User: The binder covers a patch of helix and neighbouring loops on an RES domain-containing protein from Chitinophaga.

Target: MELFKLGHREDAYDLKGADMENGRWNYADDHCIYVFDSWPLCILESNIYTTTGKLPPTMVISVLDVPDGSCLLFEENSLPPGWRNEPRPKACLDLGSAVLRAAGALLLGFPSLYWPGQKNYLLNPRHDLMKEVSIIRIEKCSY

Starting binder: MTDDELRELADDTHDFISAASELADKYEDDKEIAAFFNKLAGEAMDFLLALAIEIKRRVKERQ

What lies on that surface?

Advisor: The target presents Trp39, Pro40, Ile43, Leu44, Tyr49 and Thr50 in helices, and Lys54, Leu55, Tyr114, Trp115 and Tyr143 in loops. Two binder helices lie against them. All structures and binding effects here come from computer models, with nothing measured.

User: Does D46Y+K56Y weaken or strengthen the binder's grip?

Advisor: It is predicted to weaken it, so the starting design remains the running best. In the binder's second helix, Asp46 forms a salt bridge with target Lys54, while Lys56 hydrogen-bonds to target Asn47, Tyr49 and the backbone of Leu44 and Ser46. The tyrosines keep none of these bonds, although binder Tyr56 rests against target Thr50 and Tyr114.

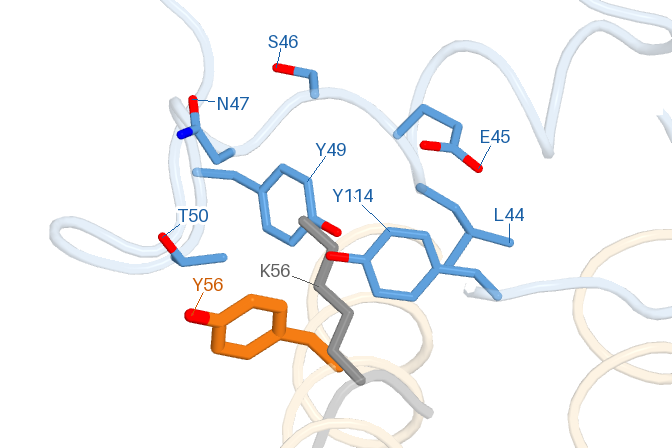
K56Y beside target Leu44, Ser46, Asn47 and Tyr114, with the old side chain gray, the new one orange and target residues blue. In every panel, a dashed line is a polar contact in that particular model; the text counts only contacts that most of the models share.

User: In which direction does L49V+Q63M push binding?

Advisor: Essentially nowhere in the prediction, and neither mutation is kept. Binder Leu49 touches target Tyr49, Lys54 and Leu55; the shorter valine reaches only Tyr49. The binder's last residue meets target Arg84 either way. The salt bridge also goes, but new contacts with target Ile43 and Tyr143 may compensate.

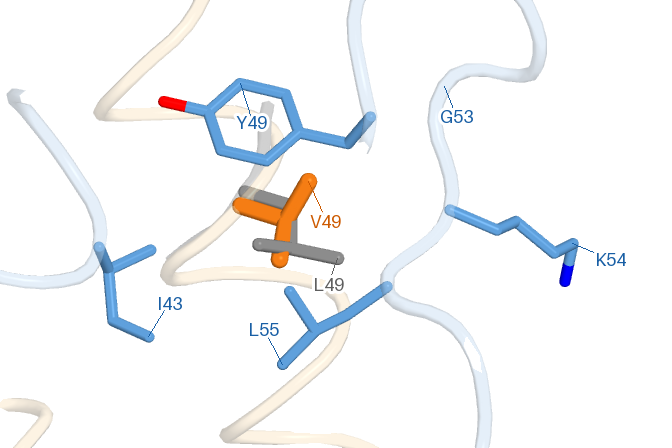
L49V near target Tyr49, Lys54 and Leu55.

User: How does I53V+K56R stack up against the running best?

Advisor: Roughly level in predicted binding, so nothing changes. Valine retains binder Ile53's contacts with target Tyr49 and Thr50. Arginine loses the bonds to target Asn47 and Tyr49 but keeps those to the Leu44 and Ser46 backbone, suggesting that either long, positive side chain can serve those carbonyls.

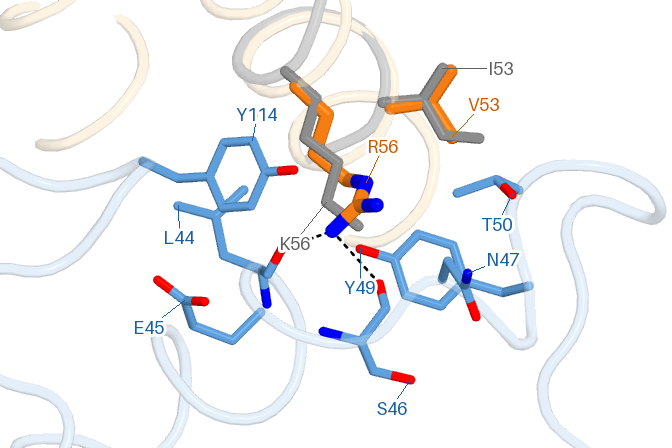
K56R and I53V among target Leu44, Ser46, Tyr49 and Thr50.

User: Does D46R+K56E loosen or tighten the hold?

Advisor: It loosens the modelled hold greatly and is dropped. Both charges are reversed. Binder Arg46 cannot pair with target Lys54, and binder Glu56 only touches target Tyr114, having no hydrogen to donate to backbone carbonyls. Either reversal could account for the loss.

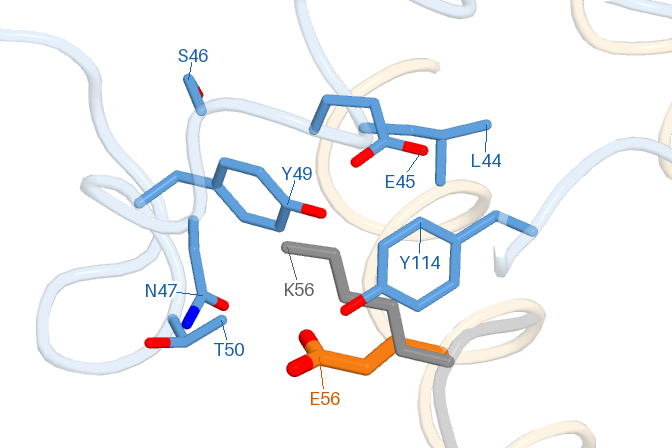
K56E near target Leu44, Ser46, Asn47 and Tyr114.

User: Which way does A52L+R62K move binding?

Advisor: Upward, by prediction, making this the new running best. Binder Ala52, in the second helix, touches target Leu44 and Tyr49; leucine keeps both and adds Ile43. Binder position 62 has no lasting target contact with either side chain. Better filling of a hydrophobic spot is the likely explanation, though the mutations are not separated.

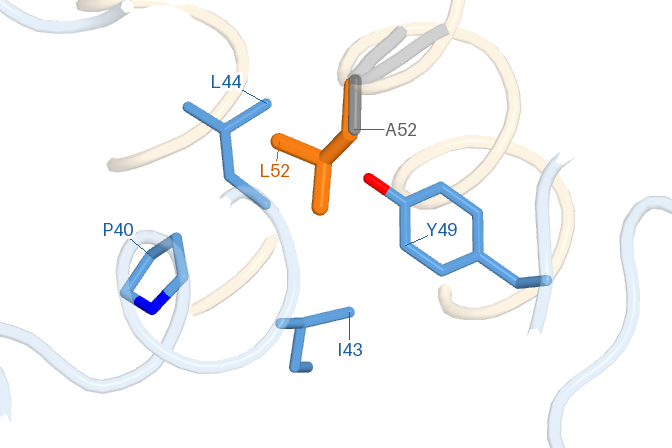
A52L against target Ile43, Leu44 and Tyr49.

User: How does A10P+D46P compare with the running best?

Advisor: Far behind in predicted binding, so it is discarded. Proline at binder position 10 adds target Pro40 to alanine's contact with Trp115, but the other proline gives up the salt bridge to target Lys54. Both sit within helices, where proline lacks the backbone hydrogen-bond donor and probably causes distortion.

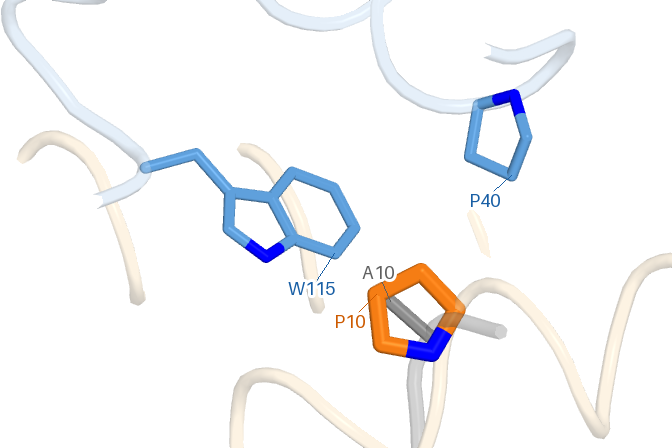
A10P beside target Pro40 and Trp115.

User: Does I53P+I55V weaken or strengthen the grip?

Advisor: The predicted grip is much weaker, and the running best stands. Binder Val55 touches target Leu44 as isoleucine does, but binder Pro53 keeps only target Tyr49 and loses Thr50. Nearby, binder Lys56 loses its bond to target Ser46. A proline disturbing the second helix is the plausible cause.

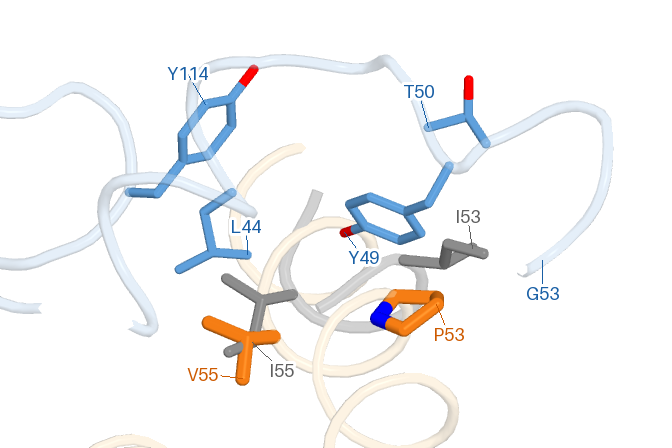
I53P and I55V near target Leu44, Tyr49 and Thr50.

User: In which direction does R7K+M45W push binding?

Advisor: Sharply downward in the model; neither is kept. In the first helix, binder Arg7 bonds to the backbone of target Tyr114 and lies against Trp115 and Pro116, whereas lysine retains only Trp115. In the second, binder Met45 nestles against target Trp39, Leu55 and Tyr143. Tryptophan trades all three for Ile43 and Cys141, including a backbone bond to the latter, perhaps because its rigid ring cannot fit where methionine does.

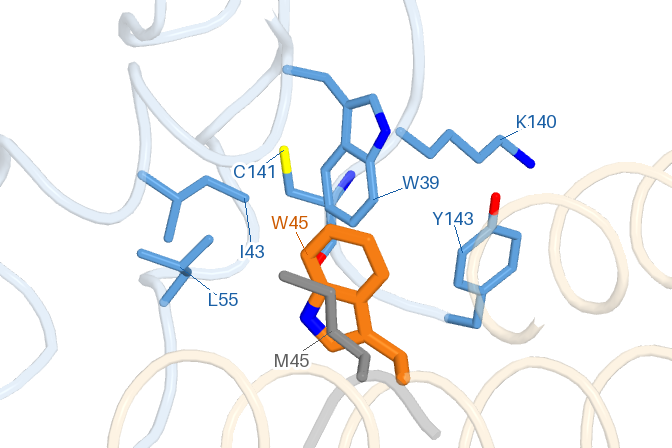
M45W among target Trp39, Ile43, Leu55, Cys141 and Tyr143.

User: Where does R7K+L48N stand against the running best?

Advisor: Far behind on predicted binding, and it is set aside. Binder Lys7 again misses target Tyr114 and Pro116. Binder Asn48 still touches target Trp39, but puts a polar amide where leucine offers a greasy surface. R7K is shared with the previous round, which makes it suspect without proving it responsible.

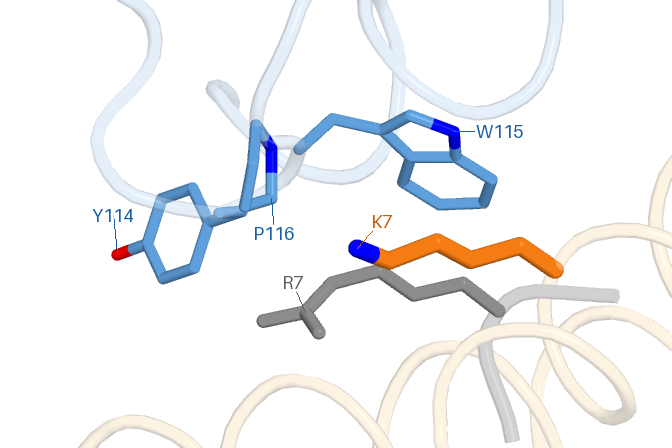
R7K beside target Tyr114, Trp115 and Pro116.

User: Does M45D+K56H loosen or tighten the hold?

Advisor: It is expected to loosen it considerably, so the running best stays. Binder Asp45 bonds to the backbone of target Tyr143 but abandons Trp39 and Leu55, hydrophobic partners ill suited to a charge. Binder His56 keeps the bond to target Asn47 but loses both backbone bonds. The salt bridge to target Lys54 disappears too.

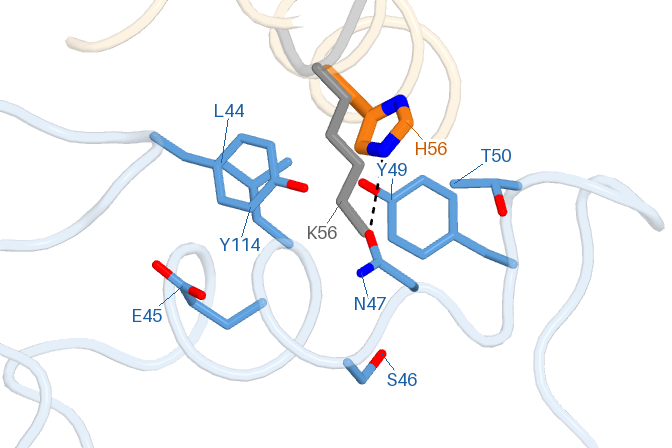
K56H near target Leu44, Ser46, Asn47 and Thr50.

User: Which way does D12S+I53K move binding?

Advisor: Downward in the prediction, and it is not adopted. Binder position 12 has no regular target partner before or after. Binder Lys53 gains a backbone bond to target Thr50 but loses isoleucine's contact with Tyr49, so the new bond may not repay the lost hydrophobic packing.

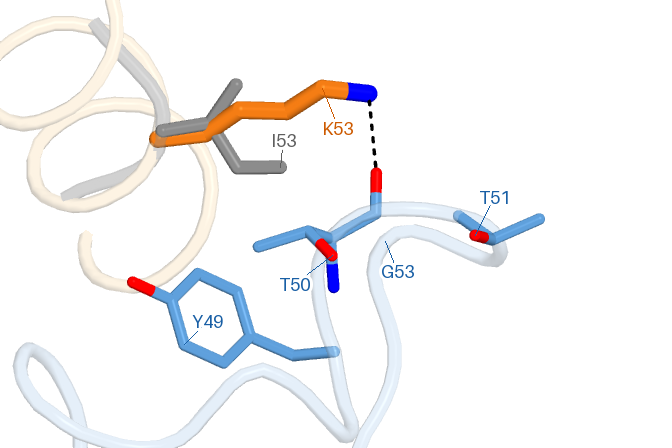
I53K beside target Tyr49 and Thr50.

User: How does R7Y+A10V stack up against the running best?

Advisor: Ahead in predicted binding, so it becomes the running best, with A52L+R62K retained. Binder Tyr7 preserves arginine's bond to the target Tyr114 backbone and its contacts with Trp115 and Pro116. Binder Val10 reaches target Pro40 as well as Trp115, and binder Ile55 now meets target Tyr114. An aromatic ring and a larger nonpolar side chain plausibly suit this ring-rich patch, but their shares are unknown.

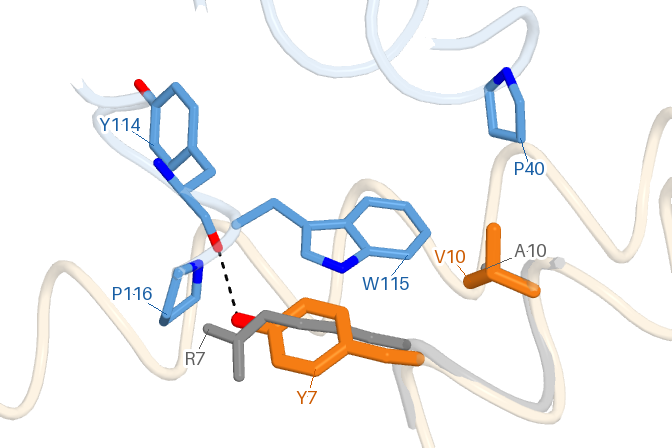
R7Y and A10V against target Pro40, Tyr114, Trp115 and Pro116.

User: Does D11L+L40K weaken or strengthen the grip?

Advisor: Neither: the computed grip is essentially unchanged, and the pair is left out. Binder position 11 touches target Trp115 as aspartate or leucine, and binder position 40 stays clear of the target. Extra hydrophobicity beside that tryptophan brings no evident benefit here.

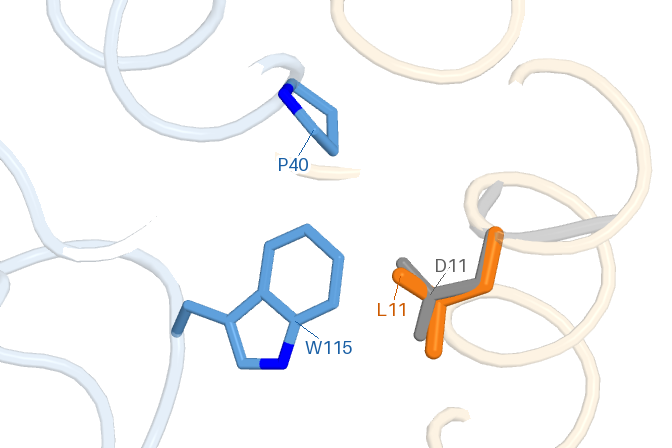
D11L near target Pro40 and Trp115.

User: In which direction does D46E+K56L push binding?

Advisor: Steeply downward, as modelled, so it is dropped. Binder Glu46 keeps the negative charge yet fails to hold target Lys54. Binder Leu56 lies against target Leu44, Tyr49 and Tyr114, but its side chain cannot hydrogen-bond. Packing alone seems a poor substitute for lysine's bonds, though the lost salt bridge may contribute.

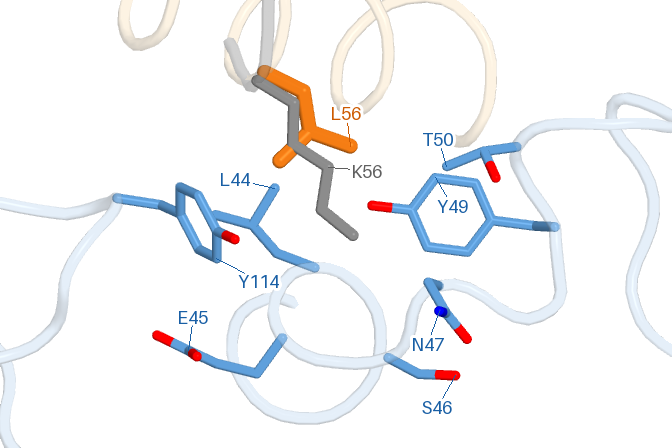
K56L among target Leu44, Ser46, Tyr49 and Tyr114.

User: How does L48F+L49H compare with the running best?

Advisor: Behind it in predicted binding, and neither is kept. Binder Phe48 adds target Pro40 and Ile43 to Trp39. Binder His49 keeps leucine's partners and bonds to the backbone of target Gly53. Neighbouring binder residues lose some packing against target Thr50, Lys54 and Leu55, but the contacts do not clearly explain the decline.

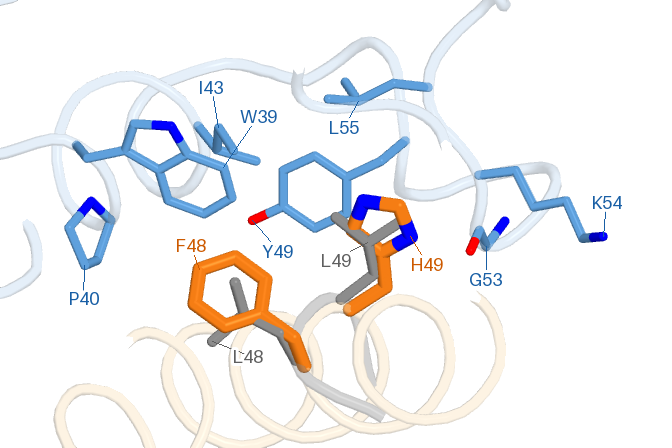
L49H and L48F near target Trp39, Ile43, Tyr49 and Gly53.

User: Does S21D+M45K loosen or tighten the hold?

Advisor: The predicted hold is far looser, leaving the running best in place. Binder Ser21, in the first helix, touches target Tyr143; aspartate adds a hydrogen bond to it and a salt bridge to target Lys140. Binder Lys45, however, loses target Trp39 and Leu55. Placing a charge at methionine's hydrophobic site probably outweighs those gains.

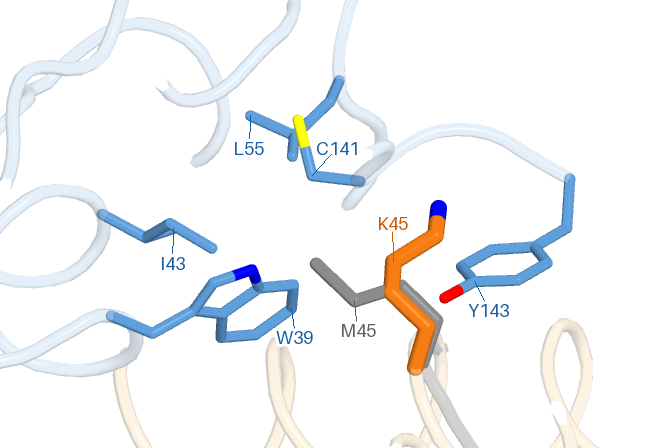
M45K among target Trp39, Leu55 and Tyr143.

User: Which design comes out best overall?

Advisor: The one carrying R7Y+A10V+A52L+R62K. It is predicted to bind better than the start, and its interface is modelled with confidence.

Final binder: MTDDELYELVDDTHDFISAASELADKYEDDKEIAAFFNKLAGEAMDFLLALLIEIKRRVKEKQ

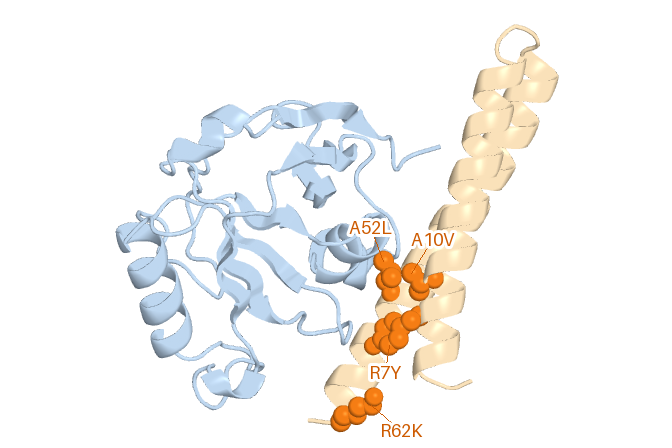
The whole final complex, with the target pale blue, the binder pale orange and side chains that differ from the start as orange spheres.

User: What does this target want from a binder?

Advisor: The predictions favor hydrophobic packing secured by a few specific hydrogen bonds, though paired mutations make each preference an inference.

On the binder's first helix, they favor Tyr7, bonding to the target Tyr114 backbone, with Val10 against target Pro40 and Trp115. On the second, they favor flexible, nonpolar Met45 against target Trp39, Leu55 and Tyr143, leucine at 48 and 52, and aliphatic residues at 49 and 53. Binder position 56 appears to need lysine or arginine to bond with the backbone of target Leu44 and Ser46. Binder Asp46 is worth keeping for target Lys54, although one variant loses that bridge and stays level.

In the binder, the predictions argue against proline within the helices, lysine at 7 or 53, a charge or tryptophan at 45, asparagine at 48, rings at both 48 and 49, and acidic, aromatic or purely hydrophobic residues at 56.